# Designing a nanobody against an anti-sigma factor antagonist

The target is an anti-sigma factor antagonist from Chloroflexota, possibly a single domain of the protein.

Target sequence: MIEVNVAQQGQVAVITVVGRVDSNTASEFDASLTGVIDKGTTQIVVDLSAVNYMSSAGLRVLVSALQKVQRVSGDVRLVQPTERVQEIIEMSGMDTIFQIFSTQVAATNSYTN

Starting nanobody (VHH): QVQLVESGGGLVQAGGSLRLSCAASGFTFGIITMAWYRQAPGKEREWVAAIKPKSDWIRYADSVKGRFTISRDNAKNTVYLQMNSLKPEDTAVYYCNVWVLYPEYGLGEYWGQGTQVTVSA

In silico complex, binder last:
């Protein structure tokens, strides 16, 4: 079970995820990100501070979203992955393609100059 | 298709050593991060160690630091886990793990069948 909250801050969408992102919940996560992208938002922040587990399915959702927005010079930037999620990001090598921040403010400000 | 085959497990006395191997095929080994996990009976699978392609980034779980060494041989498409000073709590099935990013299909995660390590008192 996951909870996904989307808050629009100017041109930046801040997406806060709570719970486990696994094969059972990844489609809900994907739908939320896709919905934001389909509305034209290309500057995305995903707050992972309340995600206690992320599987390959969840990581694929993040990578898919990144690939979509990068085609139009956008990005997906991550906030405060938990220790467990940080491990998966690093072990998969995806820490080389995502920018990771300690706070939402730092991540949203990174899109302004 | 991705295949991962672990070997080198067995029965060993506490304080002993074992060297695990994971032979990999079906992807470009030299550009992929490889990891070891283990699962003890009745417990969740836990991460043990990981190594990036150039061996320039290596990480260990706190429970194995100083006792286990991960390494890779990219010419043989093989990752190793040298386990020294083994303890009964190291008893588990050990799995190797890889993530592969495909431009057209996205990110996949793959596991071997595992190799049993049993450490007797």
């Amino acid at each position: 079970m996951i909870e996904v909250n989307v808050a629009q801050q100017g041109q930046v969408a801040v997406i806060t995820v709570v719970g486990r992102v696994d094969s059972n919940t990844a489609s809900e996560f994907d739908a939320s990100l896709t919905g934001v992208i389909d509305k034209g938002t290309t500057q995305i922040v995903v707050d992972l501070s309340a995600v206690n587990y992320m599987s390959s399915a969840g990581l694929r959702v993040l990578v898919s979203a990144l690939q979509k927005v990068q085609r139009v010079s956008g990005d997906v930037r991550l906030v405060q992955p938990t220790e467990r999620v940080q491990e998966i990001i690093e072990m998969s090598g995806m820490d080389t393609i995502f920018q990771i921040f300690s706070t939402q403010v730092a991540a949203t400000n990174s899109y302004t100059n | 298709q991705v295949q991962l085959v672990e070997s080198g497990g067995g029965l060993v006395q506490a304080g002993g050593s074992l060297r695990l191997s994971c032979a990999a095929s079906g992807f470009t080994f030299g550009i992929i991060t490889m990891a070891w996990y283990r699962q003890a009976p009745g417990k969740e699978r836990e991460w043990v160690a990981a190594i990036k392609p150039k061996s320039d980034w290596i990480r260990y779980a706190d429970s194995v630091k100083g006792r286990f060494t991960i390494s890779r041989d990219n010419a043989k498409n093989t990752v190793y886990l040298q386990m020294n000073s083994l303890k009964p709590e190291d008893t588990a099935v050990y799995y190797c793990n890889v993530w592969v990013l495909y431009p057209e299909y996205g990110l996949g995660e793959y596991w071997g069948q595992g190799t049993q390590v049993t450490v007797s008192a």

Residues are numbered sequentially along each chain, without an antibody numbering scheme. The target's site is mostly helical, including Ser56, Leu59, Arg60, Val63, Gln67, Glu90 to Ser92 and Met94 to Ile97, with Gly93 in a loop. All structures and binding verdicts here come from computation, not experiment.

Every mutation is in the nanobody. Each variant is built on, and compared with, the current lead, initially the starting design.

## 1. L101I and E109D

Both positions lie in CDR3. Leu101 grazes target Val63 and Met94, while Glu109 rests against target Ser56.

The variant ranks worse, and no reliable pose emerges. Altered branching at 101 or shorter reach at 109 could be responsible.

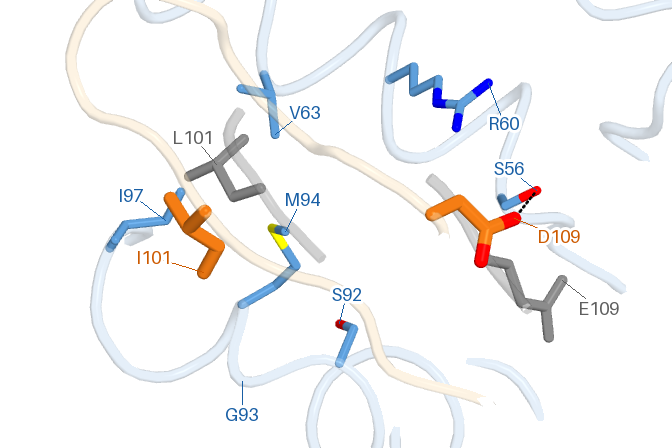
L101I and E109D near target Ser56, Val63 and Met94, with old side chains gray, new ones orange and target residues blue. These views use one predicted model apiece and draw its polar contacts as dashes; the text follows the consensus of the predictions, so the two can differ.

## 2. A35W and W99H

Ala35 in CDR1 has no steady contact. Trp99 in CDR3 lies against target Ser56, Leu59, Ile88 and Ser92.

The modelled interface deteriorates, leaving the pose uncertain. Tryptophan may crowd position 35, or histidine may be too polar at 99.

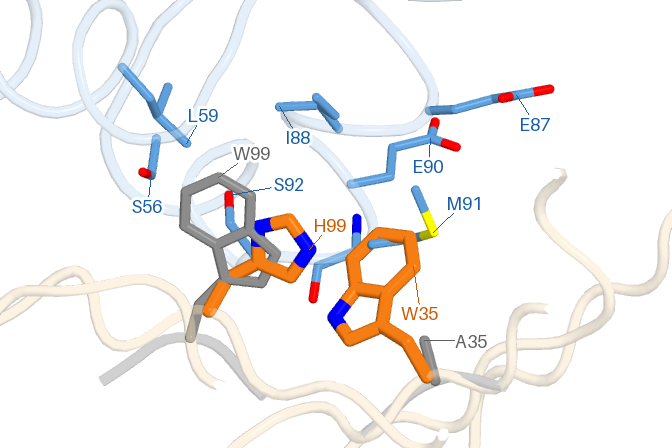
W99H and A35W, overlaid on the earlier pose, near target Ser56, Leu59, Ile88 and Ser92.

## 3. T33D

Thr33 in CDR1 packs against target Met91.

By the model, this variant is less likely to bind, and it has no dependable pose. A carboxylate is probably costly to bury against methionine's nonpolar side chain.

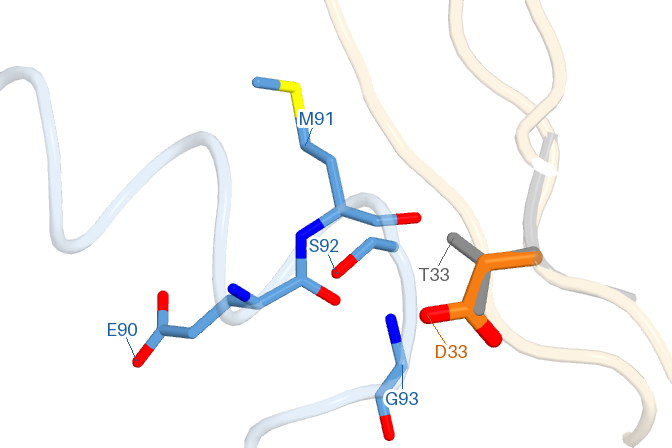
T33D, overlaid on the earlier pose, beside target Glu90, Met91 and Gly93.

## 4. W99S and L107E

Trp99 covers the patch around target Leu59 and Ser92. Leu107, also in CDR3, contacts target Leu59, Arg60, Val63 and Met94.

Predicted affinity decreases, and the nanobody cannot be placed confidently. Both mutations replace hydrophobic side chains with polar ones, so either could undermine packing.

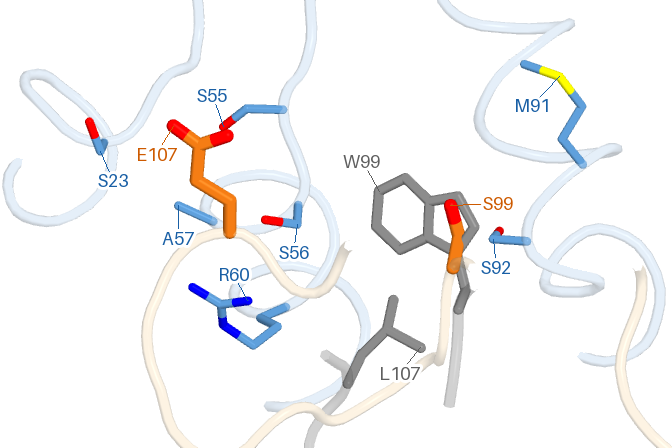
W99S and L107E, overlaid on the earlier pose, near target Ser56, Arg60 and Ser92.

## 5. I32L

Ile32 in CDR1 makes no consistent contact with the target.

The modelled interface improves, and I32L joins the current lead. Leu32 has no steady contact either, so contacts do not explain the gain. Removing the β-branch may ease the loop's conformation.

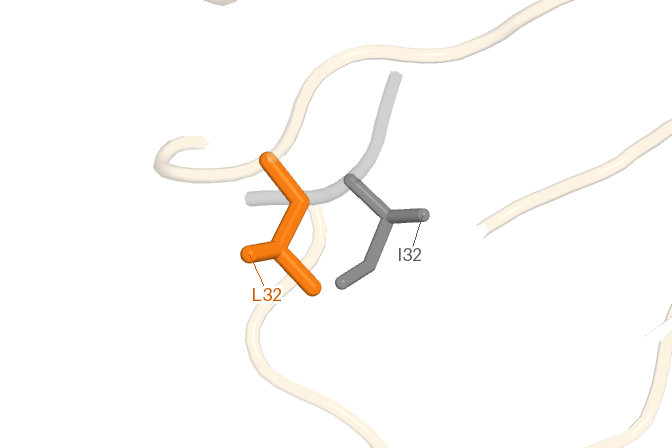
I32L, with no target residue close enough to draw.

## 6. E109N

In the current lead, Glu109 hydrogen-bonds to target Ser56.

This mutation is expected to hurt, and the pose becomes unreliable. Asparagine is shorter and uncharged. Since the aspartate variant also fell behind, reach may matter, although that variant carried a second mutation.

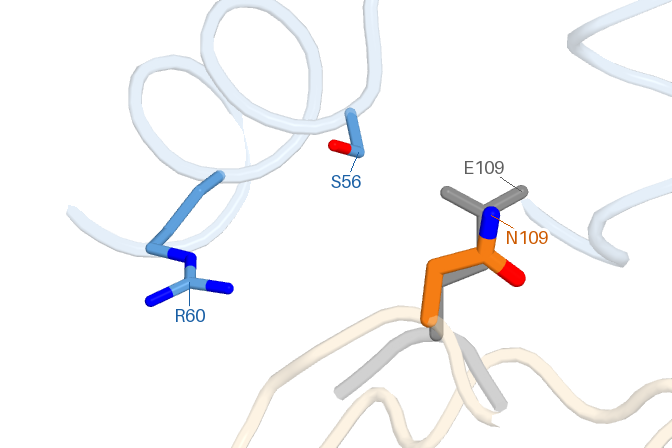
E109N beside target Ser56 and Arg60.

## 7. A50M and L101N

Ala50 in CDR2 touches target Met91, and Leu101 leans on target Val63.

The pair ranks far worse, with no convincing pose. Methionine may overfill the space at 50, while asparagine may sacrifice nonpolar packing at 101.

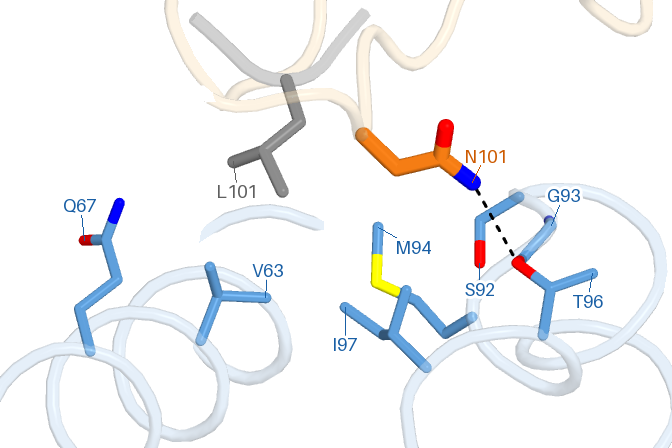
L101N near target Val63, Met94 and Ile97.

## 8. A50R

Here only Ala50, whose methyl group meets target Met91, is changed.

Predicted affinity drops sharply, and no trustworthy pose remains. Together with the methionine variant, this suggests little room for a long side chain. Burying a charge could add to the cost.

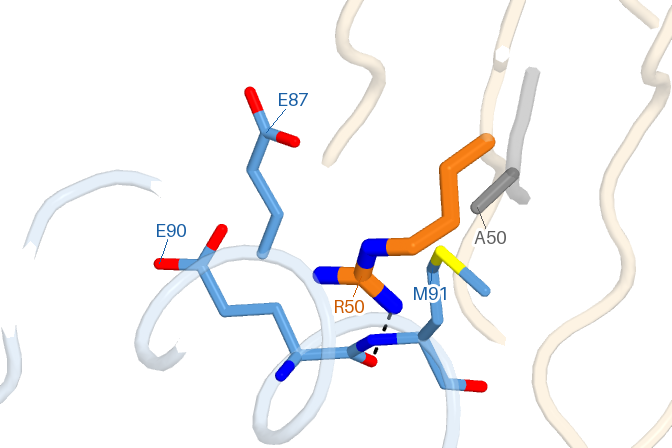
A50R near target Glu87, Glu90 and Met91.

## 9. W99M and G108T

Trp99 now packs against target Ser56, Leu59 and Ser92. Gly108 in CDR3 just brushes target Arg60.

The ranking is essentially unchanged, so the current lead stays. Met99 keeps both serine contacts, and Thr108 has no steady partner. Nanobody Lys52 and Trp57 gain contacts with target Glu90, as does Leu101 with target Met94. Position 99 apparently does not require tryptophan.

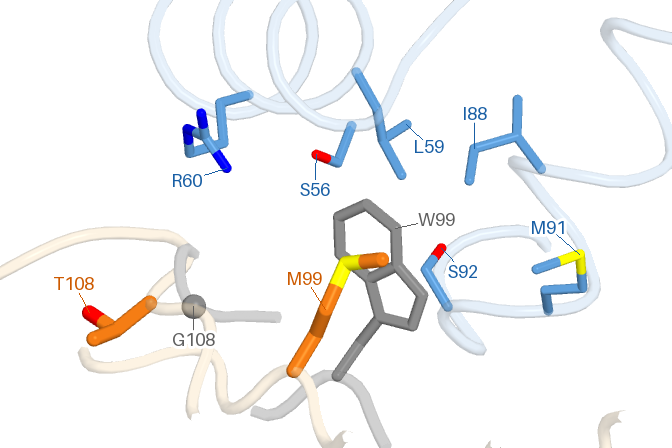
W99M and G108T near target Ser56, Leu59, Arg60 and Ser92.

## 10. T33S and E104R

Thr33 sits against target Met91, whereas Glu104 in CDR3 has no regular partner.

The model finds this variant less likely to bind. Ser33 only skims target Met91 and Gly93, and Arg104 makes no steady contact, though nanobody Trp57 gains a hydrogen bond to target Glu90. Losing threonine's methyl is a plausible cause, but the charge reversal may contribute.

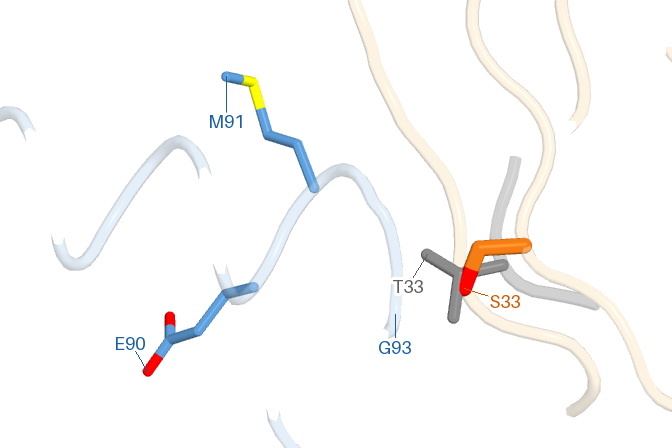
T33S beside target Glu90, Met91 and Gly93.

## 11. L107N

Leu107 packs against target Leu59, Arg60, Val63 and Met94, and its backbone hydrogen-bonds to that arginine.

The modelled interface deteriorates. Asn107 retains only target Val63, and new contacts from nanobody Trp99 and Leu101 to target Met94 do not compensate. Asparagine is close to leucine in size, so polarity is the likely problem.

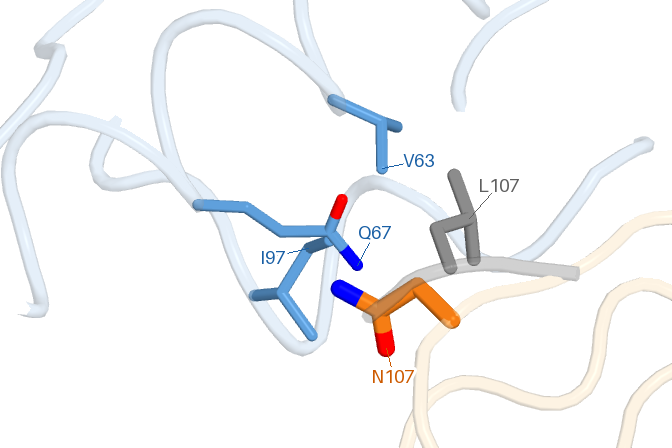
L107N near target Val63, Gln67 and Ile97, with the old binder overlaid on the new pose.

## 12. T33K and L107S

Thr33 contacts target Met91, and Leu107 occupies the patch around target Val63.

Together these mutations are expected to hurt badly, and the pose is unresolved. Each puts a more polar group against nonpolar surface, echoing earlier losses at both positions.

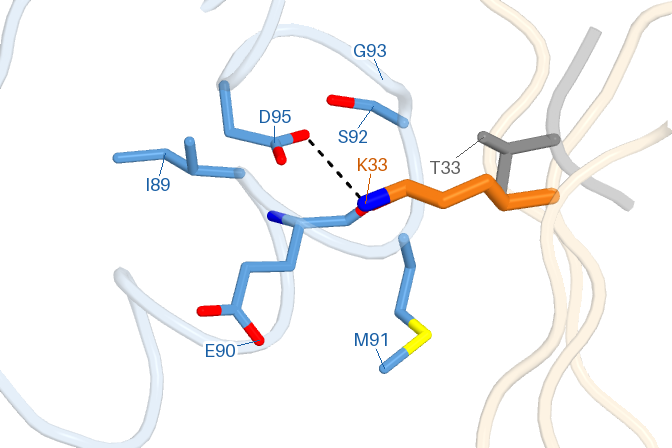
T33K near target Glu90, Met91 and Asp95.

## 13. W99F and Y105R

Trp99 meets target Ser56, Leu59 and Ser92. Tyr105 in CDR3 has no lasting contact.

Predicted affinity increases greatly, and both mutations enter the current lead. Phe99 contacts the two serines, Arg105 has no steady partner, and nanobody Leu101 gains packing against target Met94 and Ile97. A smaller hydrophobic ring may let CDR3 settle better. However, methionine kept the same serine contacts without a gain, and Arg105 may share the credit.

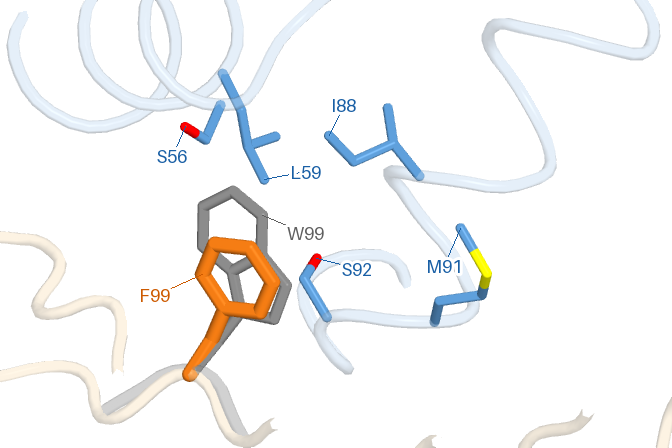
W99F near target Ser56, Leu59 and Ser92.

## 14. P103Q and L107Y

Pro103 in CDR3 lightly touches target Gln67. Leu107 still contacts target Leu59, Arg60, Val63 and Met94.

By the model, binding becomes much less likely, with no well-defined pose. Tyrosine may be too bulky, or losing proline may loosen the loop.

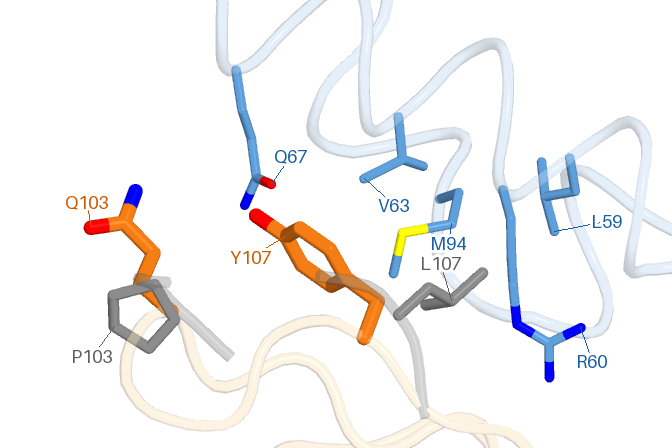
L107Y and P103Q, overlaid on the earlier pose, near target Leu59, Val63, Gln67 and Met94.

## 15. F29D and P53I

Neither Phe29 in CDR1 nor Pro53 in CDR2 contacts the target steadily.

The variant ranks better and becomes the current lead. Neither new residue has a steady contact, but nanobody Leu32 now packs against target Gly93, and Thr33 hydrogen-bonds to the target's Met91 backbone. Meanwhile, Phe99 loses target Ser56, Leu101 loses target Met94, and Glu109 loses a salt bridge to target Arg60. The benefit is probably indirect, perhaps from repositioning CDR1.

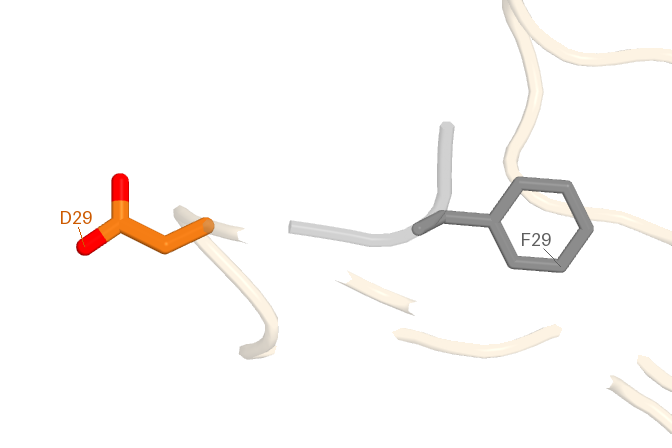
F29D, with the old binder overlaid on the new pose and no target residue close enough to draw.

## 16. E104H and L107F

Glu104 grazes target Gln67, while Leu107 holds its usual patch around target Val63.

The modelled interface deteriorates markedly. His104 has no steady contact. Phe107 keeps leucine's partners, adds target Ser56 and forms a backbone hydrogen bond to target Arg60, while nanobody Phe99 gains target Met91. These contacts do not explain the decline. The ring may fit awkwardly, or Glu104 may matter.

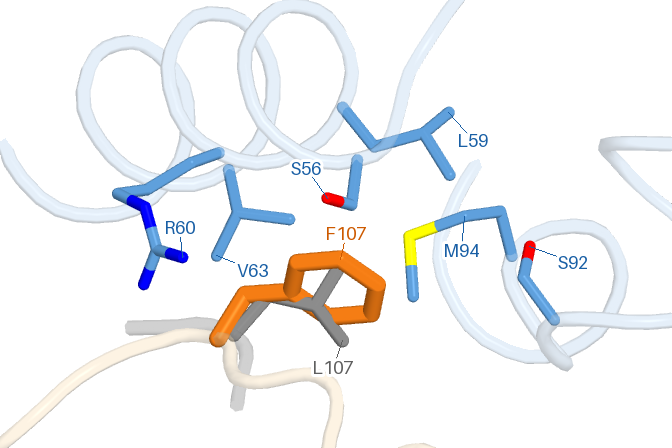
L107F among target Ser56, Leu59, Arg60, Val63 and Met94.

## 17. A35F and E104Y

Ala35 lacks a steady partner, and Glu104 is in marginal contact with target Gln67.

This combination ranks much worse. Phe35 reaches target Met91, and Tyr104 skims target Gln67 and Arg71. Nanobody Lys52 and Trp57 gain hydrogen bonds to target Glu90, and Phe99 regains target Ser56. Again, added contacts do not account for the result. Crowding at 35 or lost charge at 104 might.

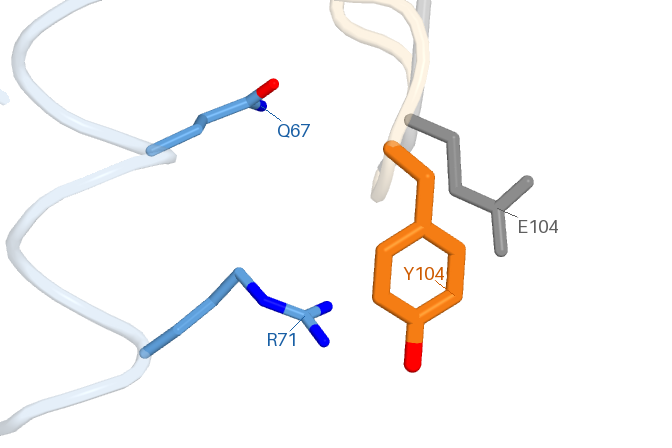
E104Y beside target Gln67 and Arg71.

## The final design

Variant 15 is the best overall, carrying F29D, I32L, P53I, W99F and Y105R. It ranks far better than the starting design, and its predicted interface is confident.

Final sequence: QVQLVESGGGLVQAGGSLRLSCAASGFTDGILTMAWYRQAPGKEREWVAAIKIKSDWIRYADSVKGRFTISRDNAKNTVYLQMNSLKPEDTAVYYCNVFVLYPERGLGEYWGQGTQVTVSA

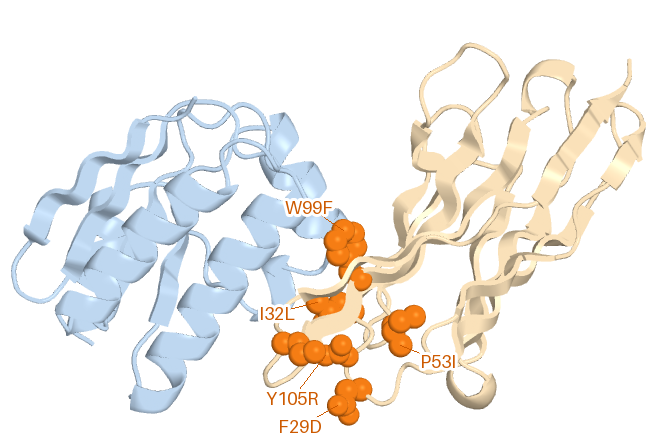
The final complex, with the target pale blue, the binder pale orange and side chains that differ from the start as orange spheres.

## What this target wants from a binder

The predictions favor close, largely nonpolar packing on two patches. Target Met91 is surrounded by nanobody Thr33, Ala50, Trp57 and framework Trp47, with threonine preferred at 33 and a small side chain at 50. Target Leu59, Arg60, Val63 and Met94 receive Leu107, and every variant replacing that leucine ranks worse. Nearby, hydrophobic Phe99 and Leu101 meet target Ser92 and Ile97, respectively, and Leu32 covers target Gly93.

Polar contacts complete the modelled interface. Nanobody Glu109 hydrogen-bonds to target Ser56, where its length appears useful. Lys52 forms a salt bridge with target Asp95, and the backbones of Tyr102 and Pro103 hydrogen-bond to target Gln67.

The predictions argue against charge at 33, long side chains at 50, polar residues at 107 and asparagine at 109. Evidence from paired mutations also cautions, less firmly, against aromatics at 35 or 107, polar residues at 99 or 101, and replacing Glu104. Changes beside the interface can improve predicted binding, while extra contacts alone do not ensure it.